# A two-helix minibinder against a bacterial leucine-binding protein domain

The starting design is a 94-residue minibinder built on two helices, and modelling cannot place it reliably on its target, a bacterial leucine-binding protein domain-containing protein.

Target sequence: MSNGSNEHGISFAQISWFDRLLNAHANVIEAERHHDIVWNVTRGRGRDIQAICLDEYTCGIGKVLEVREQFPAVNLIYVGGMWNSYTMEAKEYCLGHEIGLFNTGEMTGALYRNDFWAYHKKDEDGNPVYP

Starting binder sequence: HKLSKKGKELLFEIYMIRQVLKGIEIFIDGFLEIMKKRFEKVEEMYENGEISEEQFEKAFDRIFALMLEGQKVLNYIENVWEALRDIKELIEKQ

The predicted pose of the binder on its target:
Amino acid sequence: MSNGSNEHGISFAQISWFDRLLNAHANVIEAERHHDIVWNVTRGRGRDIQAICLDEYTCGIGKVLEVREQFPAVNLIYVGGMWNSYTMEAKEYCLGHEIGLFNTGEMTGALYRNDFWAYHKKDEDGNPVYP
Amino acid sequence: HKLSKKGKELLFEIYMIRQVLKGIEIFIDGFLEIMKKRFEKVEEMYENGEISEEQFEKAFDRIFALMLEGQKVLNYIENVWEALRDIKELIEKQ
């Protein structure tokens, strides 16, 4: 049993939270963890997802490019933490490549959509919002 | 003179509905912020060895369930935002 972070610098609690979120989601048939921080996700409706769990306080495009280089099949990036977010630049890049980039509050809604990468929270005027 | 009197009245009604939804959203956001802070504290305690794995999992399960319910409410509000925007546009184009 570990009380700290794994070899990728992601806490066990973060991994456990994401694992439970995926496996408890109504549209997820199976979420199988590989490489400590990557999941292969099969959904009831929609395309398969390969998701990665990060712990990036503010996930920028540089980190996204690192993920794509190390894990080319990843199409969903979860930034981790309860306070973590991402830059608009990183989000726009991911949208253009059909890669989901999400914080904790967006994950449940995104997993219902076939075009999951296009999901983001919107304010009452329809503008994208991130925490 | 783009809008009739009836159109202006309908837009005001939409505005009032949006204020009610904003109030609910603020309440849920506050609730979720409290849950996030509690989760962060539980995570810290577990990482520091202050609580067992069993204690962590019990706290995690409760916090997870509560946050999930709150997120569902916010998703419903977001859907209502979208519907109200569509209605507003229809009124303004008439």
């Amino acid at each position: 049993m570990s009380n700290g972070s794994n070899e990728h610098g992601i806490s066990f609690a973060q991994i456990s939270w994401f694992d439970r979120l995926l496996n408890a989601h109504a549209n997820v048939i199976e979420a199988e963890r590989h490489h400590d921080i990557v999941w292969n996700v099969t959904r009831g409706r929609g395309r398969d997802i390969q998701a990665i769990c990060l712990d990036e306080y503010t996930c920028g495009i540089g980190k996204v490019l690192e993920v794509r280089e190390q894990f080319p099949a990843v199409n969903l990036i979860y930034v981790g933490g309860m306070w973590n977010s991402y830059t608009m630049e990183a989000k726009e890049y991911c949208l253009g490549h059909e890669i989901g980039l999400f914080n904790t509050g967006e994950m449940t809604g995104a997993l219902y959509r076939n075009d999951f990468w296009a999901y983001h929270k919107k304010d009452e005027d329809g503008n994208p919002v991130y925490p | 003179h783009k809008l009739s009197k009836k159109g202006k009245e309908l837009l005001f009604e939409i505005y009032m509905i949006r204020q009610v939804l904003k109030g609910i959203e603020i309440f849920i956001d506050g609730f979720l912020e409290i849950m996030k802070k509690r989760f962060e504290k539980v995570e810290e305690m577990y990482e520091n060895g202050e609580i067992s794995e069993e204690q962590f999992e019990k706290a995690f399960d409760r916090i997870f369930a509560l946050m999930l319910e709150g997120q569902k409410v916010l998703n419903y509000i977001e859907n209502v935002w979208e519907a109200l925007r569509d209605i507003k546009e229809l009124i303004e184009k008439q």

Every structure here is computed, and every effect on binding comes from a calculated interface score rather than an experiment. Each round mutates the binder and compares the result with the parent sequence, the best design so far.

## The two helices and the target surface

Round 1, K37F+A83D, scores far above the starting design and becomes the parent sequence. The binder now has a defined pose. Its F37, on helix 1, grazes target W83, while its D83, on helix 2, has no lasting partner. A phenyl ring may suit the tryptophan better than lysine does, but so light a contact hardly explains the gain, and neither mutation is tested alone.

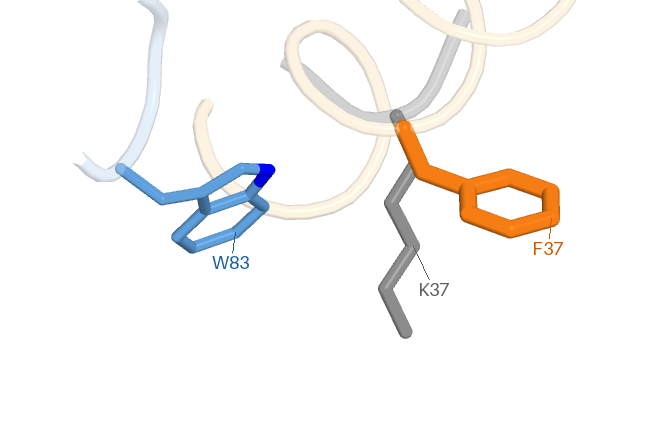
K37F beside target W83, with the old side chain gray, the new one orange and the target blue. Only one of the repeated predictions is pictured each time, with dashes for its possible hydrogen bonds; the discussion ignores those that don't recur across predictions.

Round 2, F56L+F60M+D61E, is far inferior by the score and is discarded. In the parent's helix 2, F56 rests on target A13, F60 lies against target S16, W17 and R20, and D61 forms a salt bridge with that arginine. The variant cannot be placed reliably. Losing two broad aromatic faces is a plausible cause, though the three mutations are not separated.

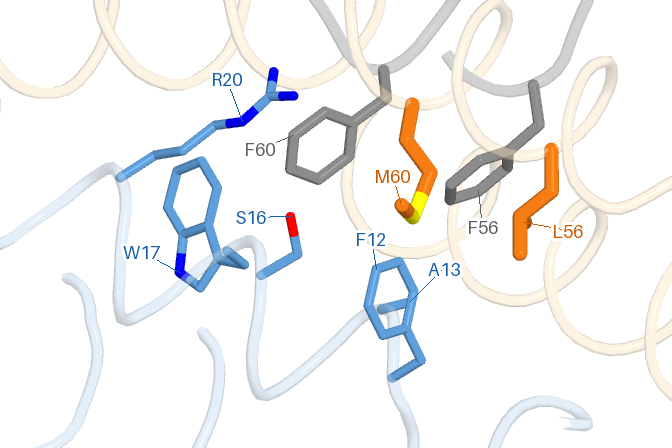
F60M and F56L with target F12, A13, S16, W17 and R20.

Round 3, N75E, scores level with the parent sequence and is not kept. Binder N75, on helix 2, only brushes target T108, G109 and Y112, whereas glutamate hydrogen-bonds to T108 and the G109 backbone. Elsewhere, binder Y46 gains contact with target N3, but binder E78 stops packing against target Y119. New hydrogen bonds need not bring a net gain.

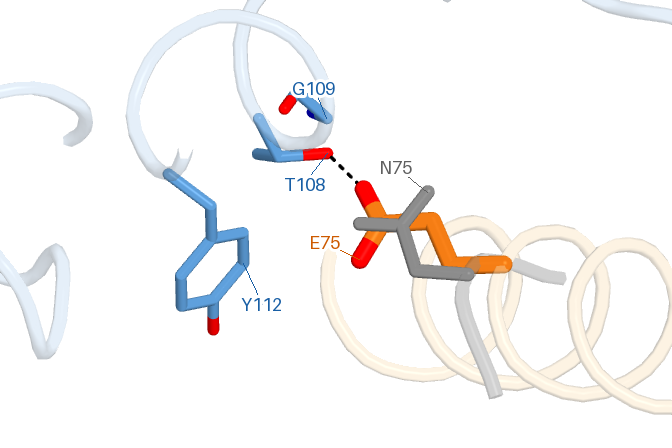
N75E with target T108, G109 and Y112.

Round 4, F39V, is predicted to destabilize the complex greatly, so phenylalanine stays. From helix 1, its ring touches target A13, W17 and M82, and with valine no dependable pose emerges. Valine is also hydrophobic, but probably too short to span this patch.

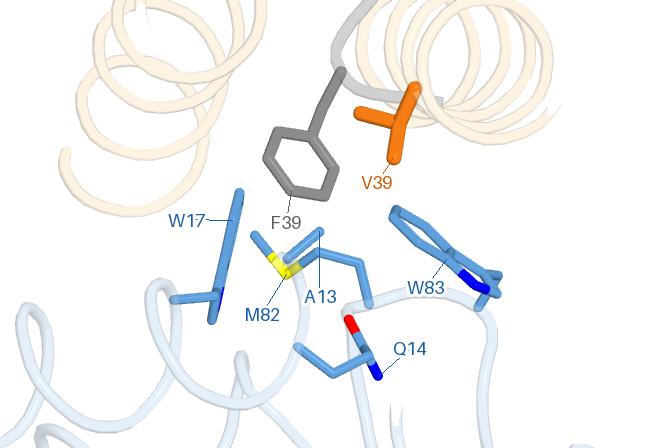
F39V with target A13, Q14, W17, M82 and W83.

Round 5, N75D, scores above the parent sequence and replaces it. Where asparagine makes only glancing contacts, aspartate hydrogen-bonds to target T108 and forms a salt bridge with target K121. Glutamate carries the same charge without benefit, which suggests that the shorter side chain places its carboxylate more suitably.

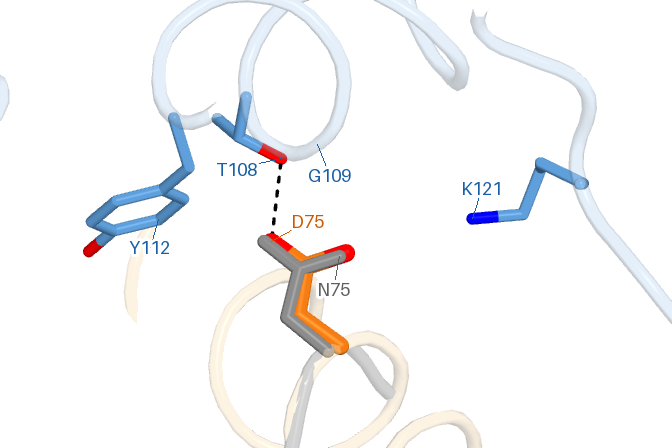
N75D with target T108, G109, Y112 and K121.

Round 6, L68S, leaves the score essentially unchanged and is not adopted. The leucine, on helix 2, skims target L21, A24 and T108, while serine makes no persistent contact. Those marginal contacts apparently contribute little.

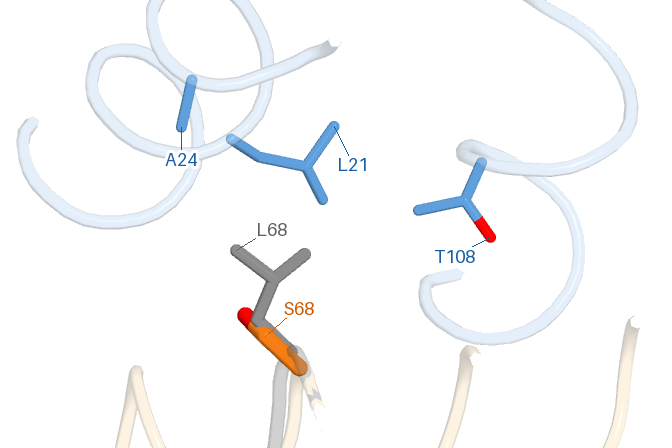
L68S with target L21, A24 and T108.

## Helix 1 and the target's loops

Round 7, K22R+E33F+N79D, is expected to be a stronger binder and is carried forward. Binder R22 keeps the lysine's packing and salt bridge with target E124, and binder F33 lies against target W83 as the glutamate did. Binder position 79 gains a faint contact with target R113, while binder W81 loses target D123. An aromatic partner probably suits the target's tryptophan better than a carboxylate, but the credit belongs to the set.

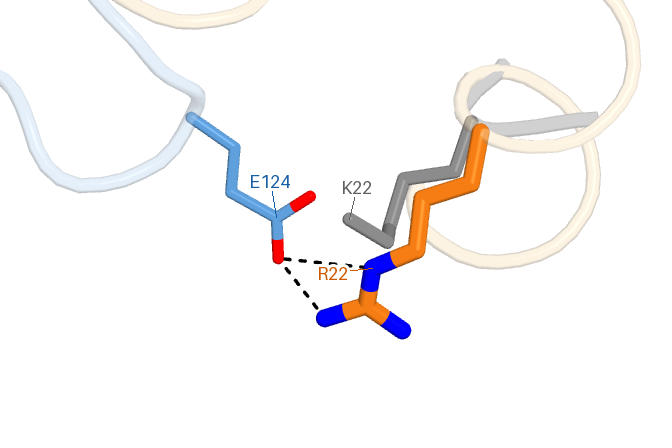
K22R beside target E124.

Round 8, E43D+R62E, is superior by the score and becomes the parent sequence. Binder position 43 retains its hydrogen bond to target S11 and its packing against A13, and binder position 62 has no stable contact before or after. Nearby, binder Y46 now meets target F12, and binder E47 meets target G4 and S11. The shorter aspartate may let helix 1 settle closer, although the charge reversal could also matter.

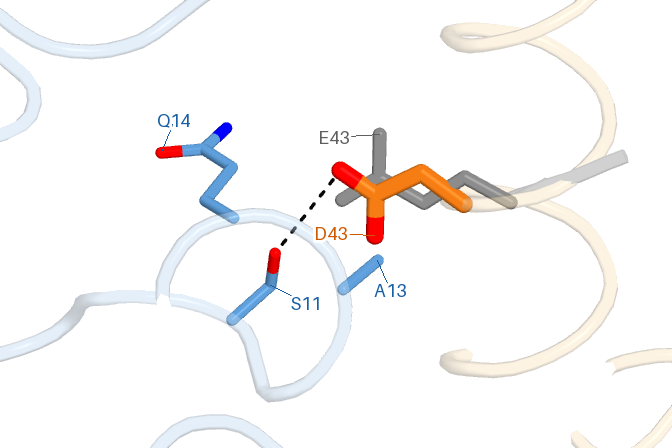
E43D with target S11, A13 and Q14.

Round 9, R18Q+E57K+W81Y, scores about the same as the parent sequence, which stays. Binder Q18 gives up the arginine's salt bridges to target E124 and D125, but hydrogen-bonds to the E124 backbone. Binder Y81 touches target D123 as well as E124, and binder position 57 remains out of contact. With packing also gained and lost elsewhere, the changes may simply offset one another.

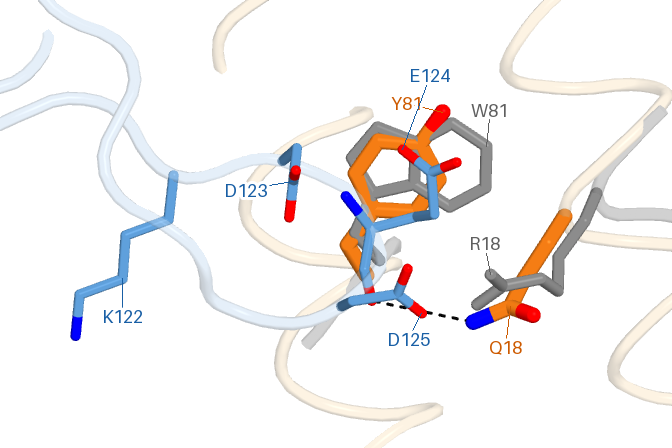
W81Y and R18Q with target K122, D123, E124 and D125.

## Helix 2 and the target surface around R20

Round 10, F60W+Q71Y, is expected to be a weaker binder and is dropped. Binder W60 covers the same target residues as phenylalanine: S16, W17 and R20. Binder Y71 lies against target W17, T104 and G105, but lacks the glutamine's hydrogen bond to the G105 backbone. Although binder D75 and E78 gain contacts, binder Y46 loses target N3 and F12. The added bulk may disturb how the helices sit.

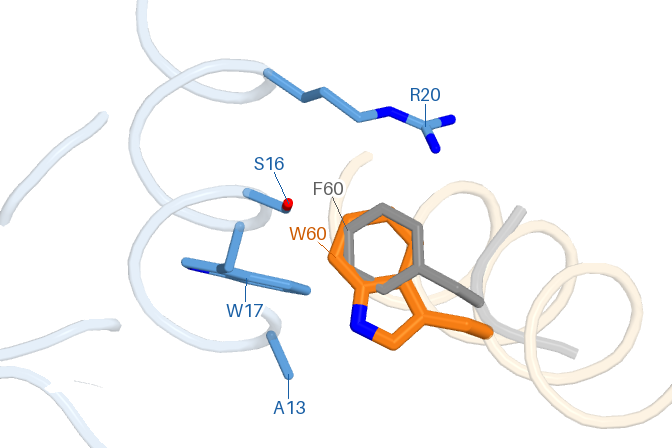
F60W with target A13, S16, W17 and R20.

Round 11, E53K+D61N+W81Y, makes no appreciable difference to the score and is set aside. Binder N61 replaces the salt bridge to target R20 with a hydrogen bond, binder Y81 still rests on target E124, and neither residue at binder position 53 engages the target. Binder R22 also loses its hold on target E124. Neither salt bridge seems indispensable in this combination.

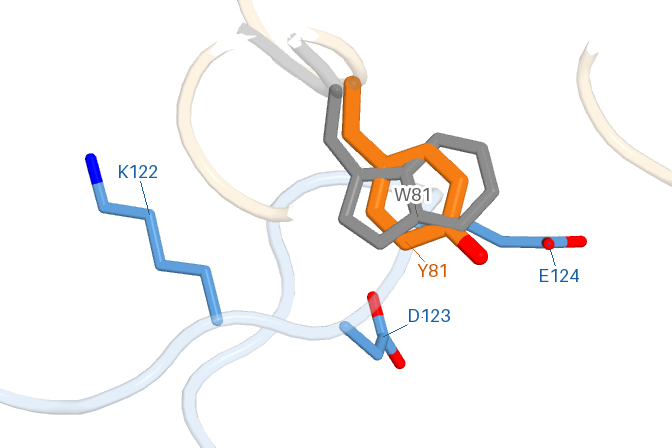
W81Y with target K122, D123 and E124.

Round 12, I34P+E53F, scores below the parent sequence and is not retained. Binder F53 gains a contact with target F12, while binder position 34 has no steady partner either way. On helix 1, however, K36 and F39 lose target M82, and E40 stops packing against target W83. These losses may outweigh the new contact, but this round cannot assign them to either mutation.

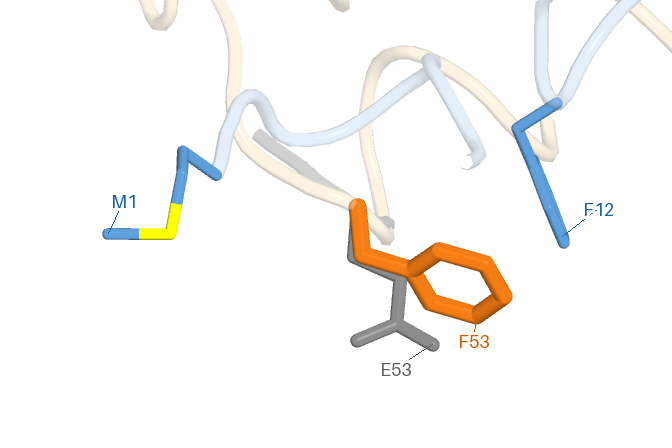
E53F with target M1 and F12.

## Around target W17, M82 and W83

Round 13, F37Y+F64I, scores far below the parent sequence and is rejected. Binder Y37 loses the light touch on target W83. Binder F64 spans target W17, R20 and L21, whereas isoleucine reaches only the first two. The pose shifts: binder L32 and L68 gain contacts, while binder R18, R22 and K36 lose some. A branched side chain may be a poor substitute for the flat ring, though the tyrosine could share the blame.

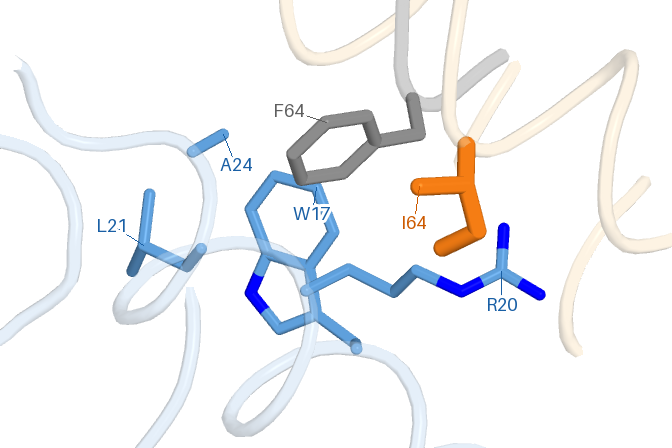
F64I with target W17, R20, L21 and A24.

Round 14, F33K, is predicted to destabilize the complex severely, and the parent sequence stands. Phenylalanine lies against target W83, but lysine finds no lasting partner. Binder K36, F39 and E40 also lose packing on target M82 or W83, although binder L32 picks up M82. Both glutamate and phenylalanine reach the tryptophan from this position, so that contact may help seat the neighboring stretch of helix 1.

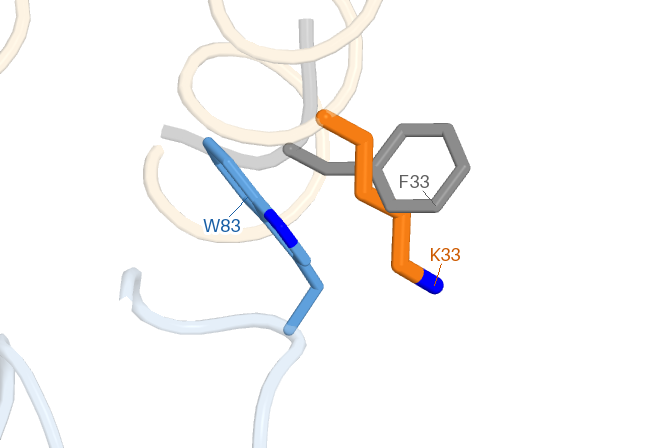
F33K beside target W83.

Round 15, L32K+F64E, is expected to be a much weaker binder and is discarded. In the parent, L32 has no regular target contact, while F64 covers target W17, R20 and L21. The variant has no trustworthy pose. Putting a carboxylate on this largely nonpolar patch is probably costly despite the arginine, although the lysine's effect is not isolated.

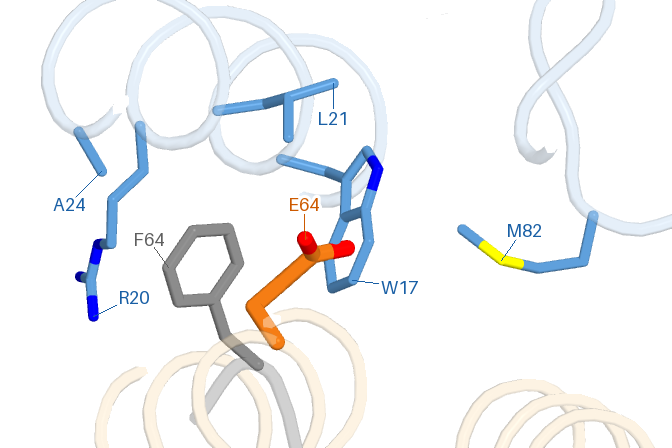
F64E laid onto the parent's pose, with target W17, R20, L21, A24 and M82.

Round 16, V20T+I34P, scores on a par with the parent sequence and is not kept. Neither helix 1 position contacts the target consistently, before or after. Binder E78 gains packing against target Y119, and binder E40 loses it against target W83. Proline usually strains a helix, yet it is tolerated here, which points to E53F, or the pairing, as the problem in round 12.

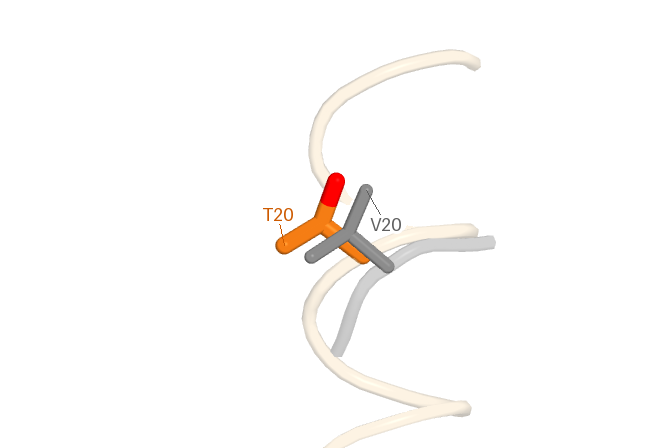
V20T, with no target residue close enough to be drawn.

## The interface as a whole

The best design is the one from round 8, which carries K22R+E33F+K37F+E43D+R62E+N75D+N79D+A83D. It scores far above the start and has a confidently predicted interface.

Final binder sequence: HKLSKKGKELLFEIYMIRQVLRGIEIFIDGFLFIMKFRFEKVDEMYENGEISEEQFEKAFDEIFALMLEGQKVLDYIEDVWEDLRDIKELIEKQ

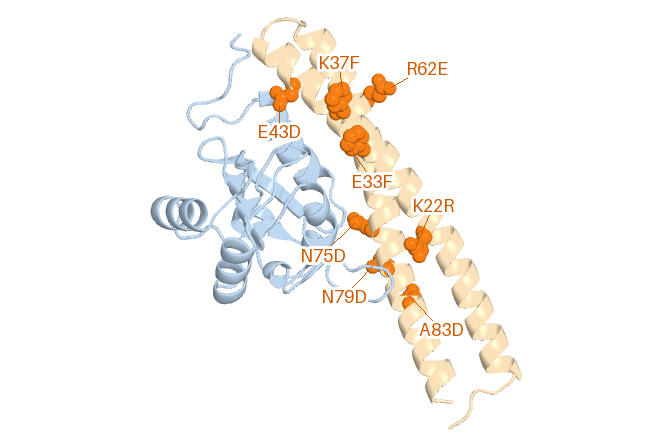
The final complex, with the target pale blue, the binder pale orange and side chains that differ from the start as orange spheres.

The predictions favor an aromatic core. Binder F39, F56, F60 and F64, helped by M67, cover the target's helical face from F12 to L21 and the adjacent M82, while binder F33, K36 and E40 gather around target W83. Single mutations support phenylalanine at binder positions 33 and 39. The evidence at 56, 60 and 64 comes only from combinations.

Around that core, the predictions favor short acidic side chains: binder D75 against target T108 and, less certainly, binder D43 against target S11. Binder Y46 and E47 engage the target's N-terminal segment, and binder Q71 bonds to the backbone of target G105. Target K121 pairs with binder E78 rather than D75 in the final model. Binder R18, R22, W81 and R85 meet the target's acidic loop around E124, where some substitution appears tolerable.

The changes to avoid, by these predictions, are shrinking or charging the core phenylalanines. Extra aromatic bulk is no sure remedy either, since the variants that add it at binder position 53, or at 60 and 71 together, score below their parent.